How does a binder grip a surface where charged and oily side chains lie side by side? Covering hydrophobic groups releases ordered water, but covering a charge is costly unless a partner replaces the water it loses. Our target, a peptidase S24/S26A/S26B/S26C domain-containing protein from a Halobacteriovoraceae bacterium, poses this problem across a site made of helix, strand and loop.

The target sequence, possibly one domain of the protein: MKITKEEFNKIKSNFKKPRQVKILTGSMDPFIKAGDRVTIRPFNSEDLKEFDTIVFWQDDKLICHFLYKKEVRSDSLVYHTKGLNSKELDSPVNEEQILGVVTAPTLPSWKKFLMRFIF

The starting binder, a nanobody: EVQLVESGGGLVQPGGSLRLSCAASGFPIVYFTMAWFRQAPGKEREFVAESSITGIAKYGASVVGRFTMSRDDSKNTVYLQMNSLRAEDTAVYYCAARDVLLMTTEFQYWGQGTLVTVSS

Residues are numbered sequentially along each chain, without an antibody numbering scheme. All structures and binding outcomes here are computer predictions, and none is a measurement.

The binder's CDR1 and CDR2 loops lie against a helical stretch of the target, where framework Asp73 also forms a salt bridge with the target's Lys10. CDR3 reaches the strands and the target's N-terminus. Each trial mutates the binder and compares it with the baseline, the best design so far.

Trial 1 changes Pro28 to Val in CDR1, where the proline has no steady contact with the target. The mutation seems to leave predicted affinity intact. Valine finds no lasting partner either, and the loop apparently does not need proline's rigidity. The baseline stays.

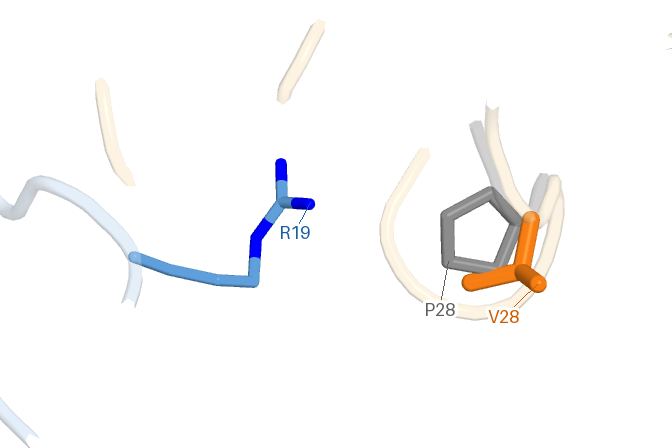
Pro28 to Val near the target's Arg19, with the old side chain gray, the new one orange and target residues blue. Throughout, dashed lines are the polar contacts of just the one model drawn; some don't hold up in repeat predictions, and the text doesn't count them.

Trial 2 pairs Thr54 to Asn in CDR2 with Leu102 to Ile in CDR3. The threonine rests against the target's Glu6 and Glu7, and the leucine against its Gln20 and Arg37. The pair is a large predicted loss for binding and is dropped. No reliable bound arrangement emerges. Both mutations alter branching near the backbone, which could disturb the fit, but we cannot say which is responsible.

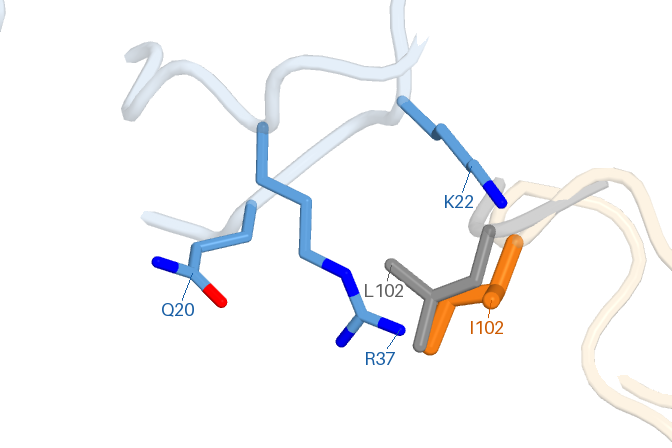
Leu102 to Ile, with the target's Gln20, Lys22 and Arg37.

Trial 3 combines Asp99 to Ala with Leu102 to Gln, both in CDR3. The aspartate forms a salt bridge with the target's Arg19, while the leucine lies against Gln20 and Arg37. Where these mutations are made, predicted affinity is preserved, and the baseline is unchanged. Ala99 has no steady contact, but Gln102 hydrogen-bonds to the target's Arg37 and Gln20 backbone. The binder's Val100 also gains contact with Ile3, while its Tyr31 stops packing against Phe15. Gains and losses may be cancelling, so we cannot conclude that the salt bridge is worthless.

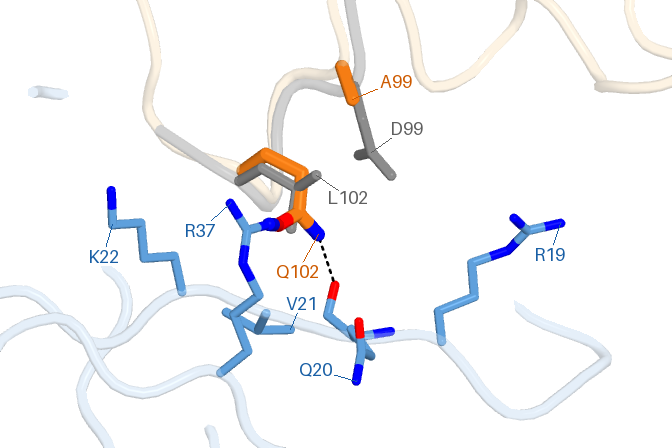
Leu102 to Gln and Asp99 to Ala, with the target's Arg19, Gln20 and Arg37.

Trial 4 changes Ile53 to Met in CDR2. The isoleucine packs against the target's Glu7 and Ile11, and its backbone hydrogen-bonds to Lys10. Methionine seems to diminish predicted affinity and is not kept. It retains those interactions and adds packing against Lys10, so the contacts do not explain the loss. Perhaps the more flexible chain costs more to hold still.

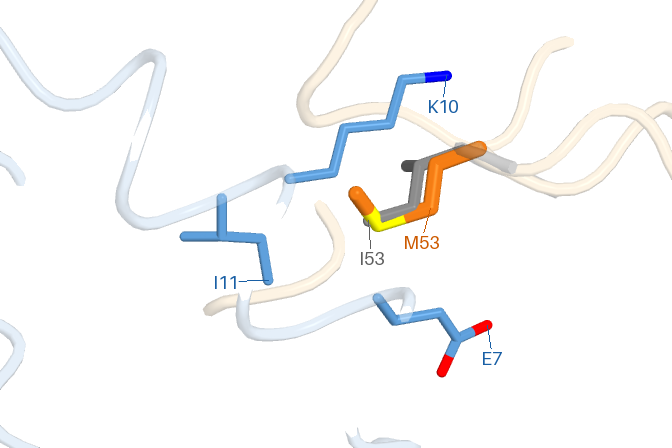
Ile53 to Met, with the target's Glu7, Lys10 and Ile11.

Trial 5 changes Leu101 to Phe in CDR3. The leucine sits among the target's Ile11, Arg19 and Val21, with a backbone-to-backbone hydrogen bond to Lys22. This is a large predicted loss for binding, so leucine stays. The variant has no trustworthy placement on the target. A broad, rigid ring may fit poorly in the space that the branched leucine fills.

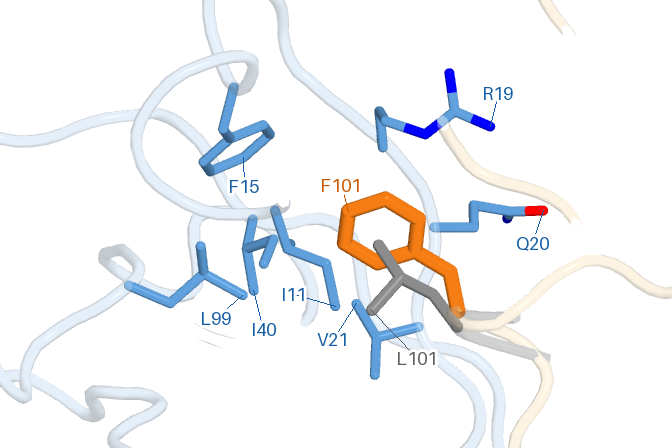
Leu101 to Phe, with target residues including Ile11, Arg19 and Val21.

Trial 6 combines Ile53 to Gln with Asp99 to Tyr. The isoleucine contacts the target's Glu7, Lys10 and Ile11, and the aspartate pairs with Arg19. Where both mutations are made, predicted affinity falls steeply, and neither is retained. The binding geometry becomes uncertain. A polar amide beside Ile11 could be responsible, as could a bulky ring in place of Arg19's charged partner.

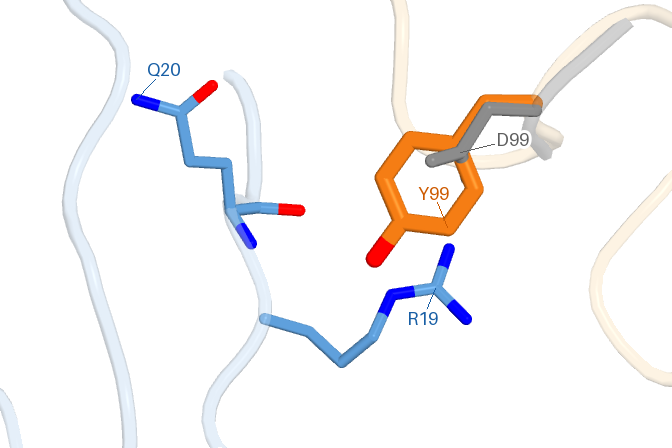
Asp99 to Tyr, laid onto the earlier design's pose, with the target's Arg19 and Gln20.

Trial 7 changes Val100 to Trp in CDR3, where valine only grazes the target's Ile11. The mutation seems to diminish computed affinity and is set aside. Tryptophan does reach the target's Ile3, Glu7 and Ile11. However, the binder's Leu101 loses contact with Ile11, and its Tyr31 loses both packing and hydrogen bonding with Phe15. The large ring probably makes its contacts at its neighbours' expense.

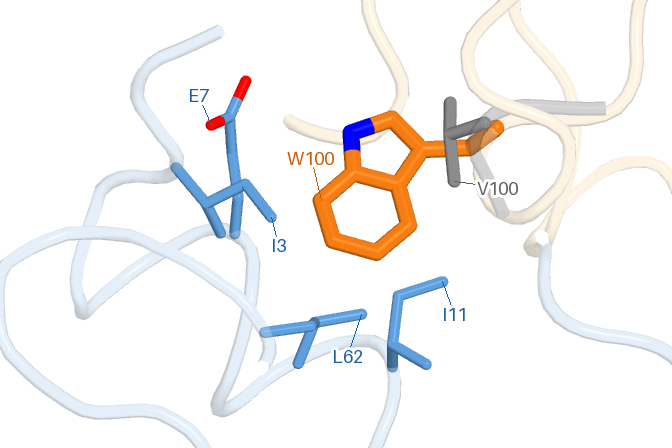
Val100 to Trp, with the target's Ile3, Glu7, Ile11 and Leu62.

Trial 8 changes Asp99 to Leu, replacing the salt-bridge partner of the target's Arg19. This is a large predicted loss for binding, and the baseline holds. No dependable complex is found. Since alanine was tolerated here alongside Gln102, lost charge may be only part of the reason: a larger nonpolar group could also crowd the arginine or shield it from water.

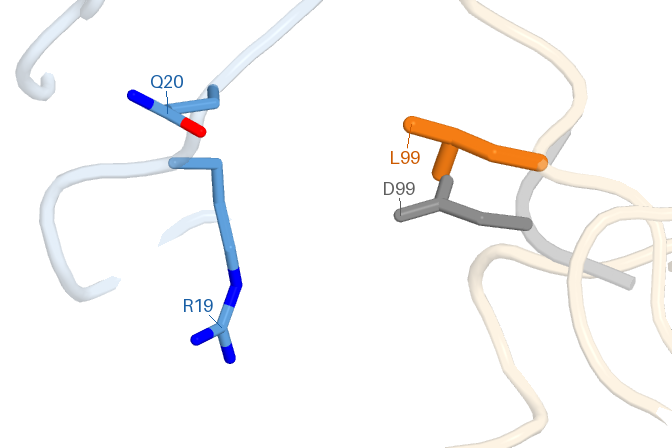
Asp99 to Leu, with the target's Arg19 and Gln20.

Trial 9 joins Tyr31 to Gly in CDR1 with Asp99 to Glu. The tyrosine packs against the target's Ile11, Asn14, Phe15 and Arg19, and hydrogen-bonds to the backbone of Asn14 and Phe15. The aspartate pairs with Arg19. Where these mutations are made, predicted affinity climbs, and this design becomes the baseline. Gly31 has no steady contact, Glu99 keeps the salt bridge, and the binder's Met103 gains packing against Lys22. Glutamate's longer reach may help, or removing tyrosine may relieve strain; the trial cannot separate the two.

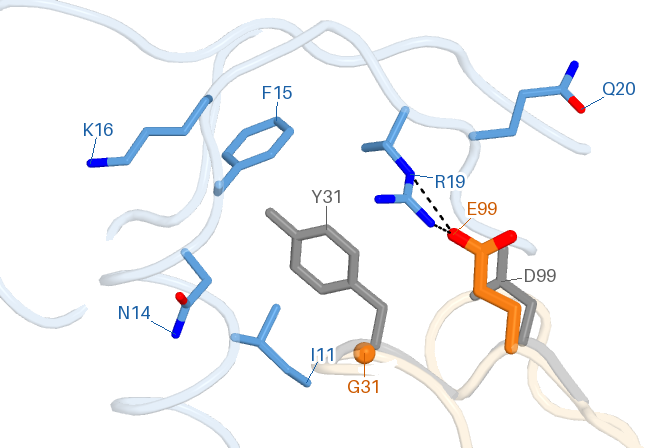
Tyr31 to Gly and Asp99 to Glu, with target residues including Ile11, Asn14, Phe15 and Arg19.

Trial 10 changes Thr104 to Val in CDR3, where threonine lightly brushes the target's Met1. Valine seems to diminish predicted affinity, so it is not adopted. It makes no steady contact, but losing so faint a touch explains little. The two side chains have similar shapes, so threonine's hydroxyl may help through solvation or by supporting the loop.

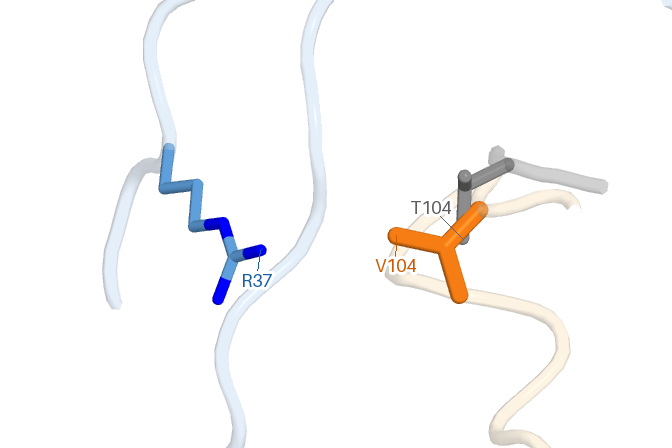
Thr104 to Val, with the target's Arg37.

Trial 11 changes Pro28 to Glu. In the current baseline, the proline just skims the target's Arg19. The mutation is a predicted gain for binding and joins the baseline. Glu28 has no steady contact in this model. Attraction to the nearby arginine is nevertheless plausible, since charges act at a distance and neutral valine brought no benefit earlier.

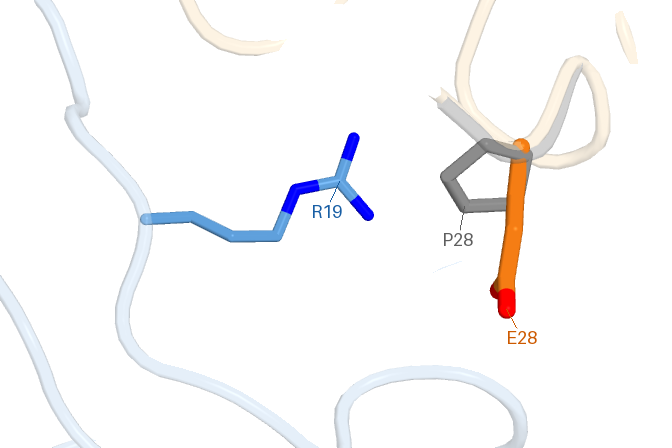
Pro28 to Glu, with the target's Arg19.

Trial 12 changes Leu101 to Ala. The leucine now packs against the target's Ile11, Val21 and Leu99, keeping its backbone bond to Lys22. Where alanine is introduced, predicted affinity drops sharply, and the baseline stands. The variant cannot be placed with confidence. Alanine has the same backbone groups, so the likely problem is that its methyl leaves hydrophobic space unfilled.

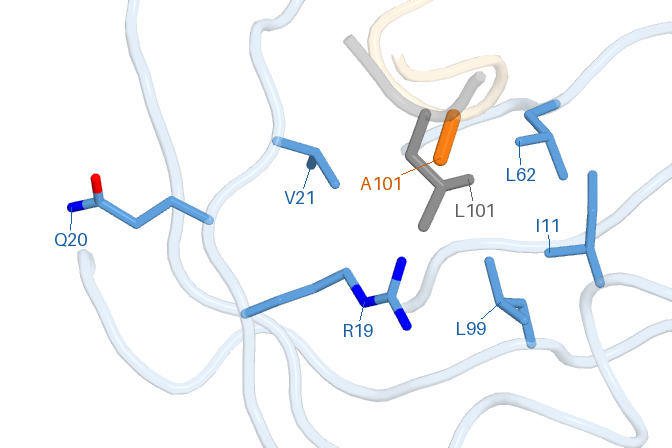
Leu101 to Ala, with target residues including Ile11, Val21 and Leu99.

Trial 13 changes Leu101 to Tyr, starting from the same contacts with the target's Ile11, Val21, Leu99 and Lys22. Tyrosine seems to diminish predicted affinity greatly and is discarded. Again no convincing bound structure results. Taken with phenylalanine and alanine, this suggests a recess that is selective for both size and shape.

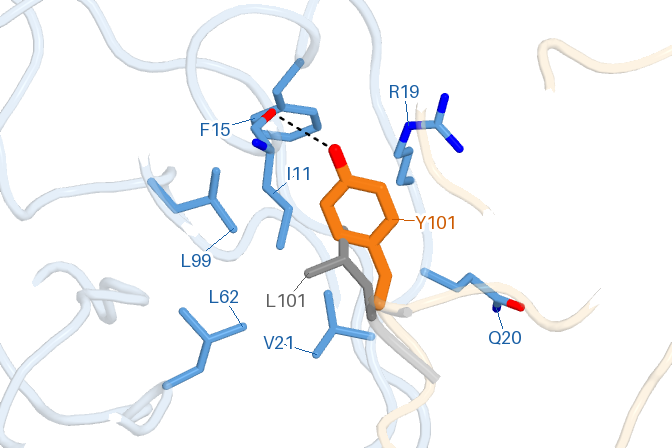
Leu101 to Tyr, with target residues including Ile11, Phe15, Val21 and Leu99.

Trial 14 changes Val30 to Asp in CDR1, where valine lies against the target's Lys10 and Asn14. This is a large predicted loss for binding, so valine remains. Asp30 packs only against Asn14 and forms no salt bridge with Lys10. The binder's Ile53 now packs against that lysine but loses its backbone hydrogen bond to it. Valine probably suits the lysine's hydrocarbon stem, whereas aspartate gives up water without gaining a charged partner.

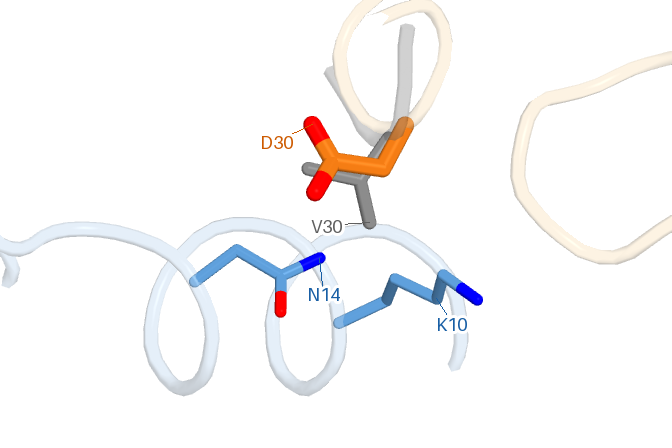
Val30 to Asp, with the target's Lys10 and Asn14.

Trial 15 changes Gly31 to Phe, at a position that currently has no steady target contact. Where this mutation is made, predicted affinity climbs markedly, giving a new baseline. Phe31 packs against the target's Ile11, Asn14, Phe15 and Arg19, as the original tyrosine did. It probably recovers that burial without a hydroxyl to accommodate. The comparison is with glycine, however; phenylalanine and tyrosine are never compared in otherwise identical binders.

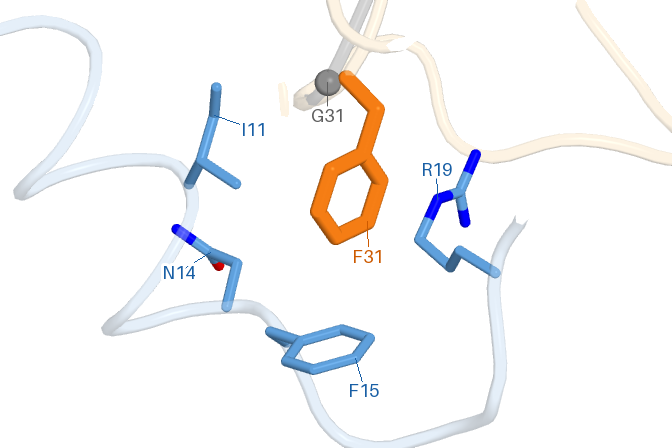
Gly31 to Phe, with the target's Ile11, Asn14, Phe15 and Arg19.

Trial 16 combines Leu101 to Gln with Thr104 to Trp. The leucine packs against the target's Ile11 and Val21 and bonds to the Lys22 backbone, while the threonine grazes Met1. The pair seems to diminish predicted affinity severely and is not carried forward. Both new residues merely brush the target's Lys22 and Leu24, with Gln101 also near Met1. The binder's Leu102 loses Gln20 and Arg37, and its Phe31 loses Phe15. A polar amide may be unable to hold leucine's place, though tryptophan could share the blame.

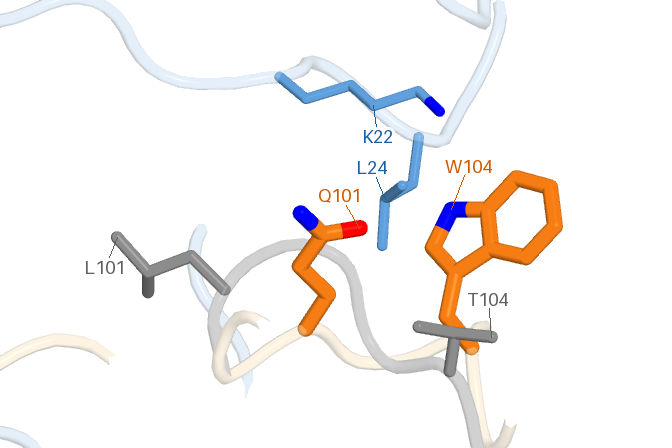
Leu101 to Gln and Thr104 to Trp, with the old binder laid onto the new pose beside the target's Lys22 and Leu24.

Trial 17 revisits Leu101 to Tyr, now with Phe31 present. The leucine again contacts the target's Ile11, Val21 and Lys22 backbone. The mutation is a large predicted loss for binding, and leucine is retained. This time tyrosine settles against the target's Ile11, Arg19, Val21 and Leu99, but the backbone bond disappears. The binder also loses its Glu99 salt bridge to Arg19, its Leu102 contact with Gln20 and its Met103 contact with Lys22. Accommodating the ring appears to push CDR3 out of position.

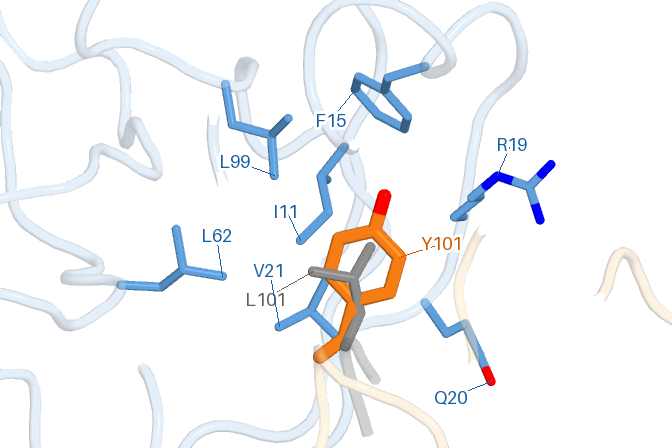
Leu101 to Tyr, with target residues including Ile11, Arg19, Val21 and Leu99.

Trial 18 changes Thr105 to Glu in CDR3, where threonine has only glancing contact with the target's Met1. Where this mutation is made, predicted affinity is preserved, and the baseline stays. Glutamate touches Met1 just as lightly, so its charge probably remains in water.

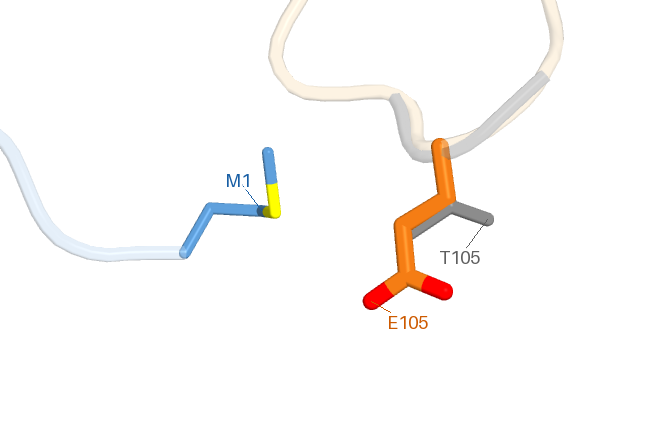
Thr105 to Glu, with the target's Met1.

The best design is therefore the one from trial 15, with a confidently modelled interface and much stronger predicted binding than the start. Its net mutations are Pro28 to Glu, Tyr31 to Phe and Asp99 to Glu. In this complex, both new glutamates form salt bridges with the target's Arg19.

Its sequence: EVQLVESGGGLVQPGGSLRLSCAASGFEIVFFTMAWFRQAPGKEREFVAESSITGIAKYGASVVGRFTMSRDDSKNTVYLQMNSLRAEDTAVYYCAAREVLLMTTEFQYWGQGTLVTVSS

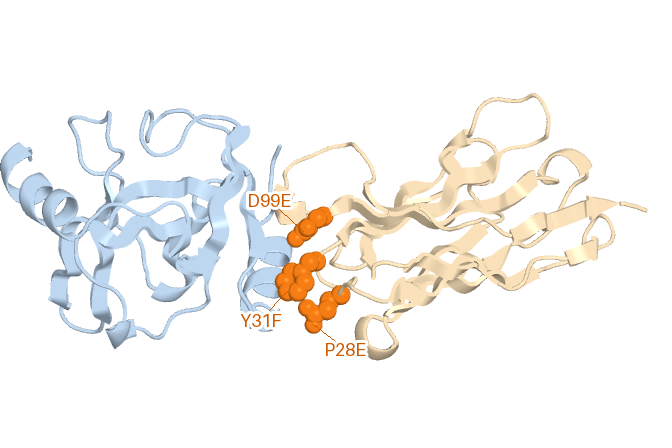
The whole final complex, with the target pale blue, the binder pale orange and the side chains that differ from the start as orange spheres.

For this target, the predictions favor well-fitted hydrophobic contacts bordered by acidic groups. Binder position 101 wants leucine against the target's Ile11 and Val21, with its backbone bonded to Lys22. Position 31 favors phenylalanine across Ile11, Asn14, Phe15 and Arg19, and positions 28 and 99 suit glutamates beside that arginine. Compact, branched Val30 and Ile53 suit the target's helix. The binder's Thr54, Asp73, Leu102 and Met103 complete the interface, though none is tested alone.

The predictions discourage aromatic or very small residues at binder position 101, a large nonpolar group at 99, tryptophan at 100, methionine at 53, valine at 104 and aspartate at 30. Above all, they disfavor side chains that gain contacts of their own while displacing the packing and hydrogen bonds around them.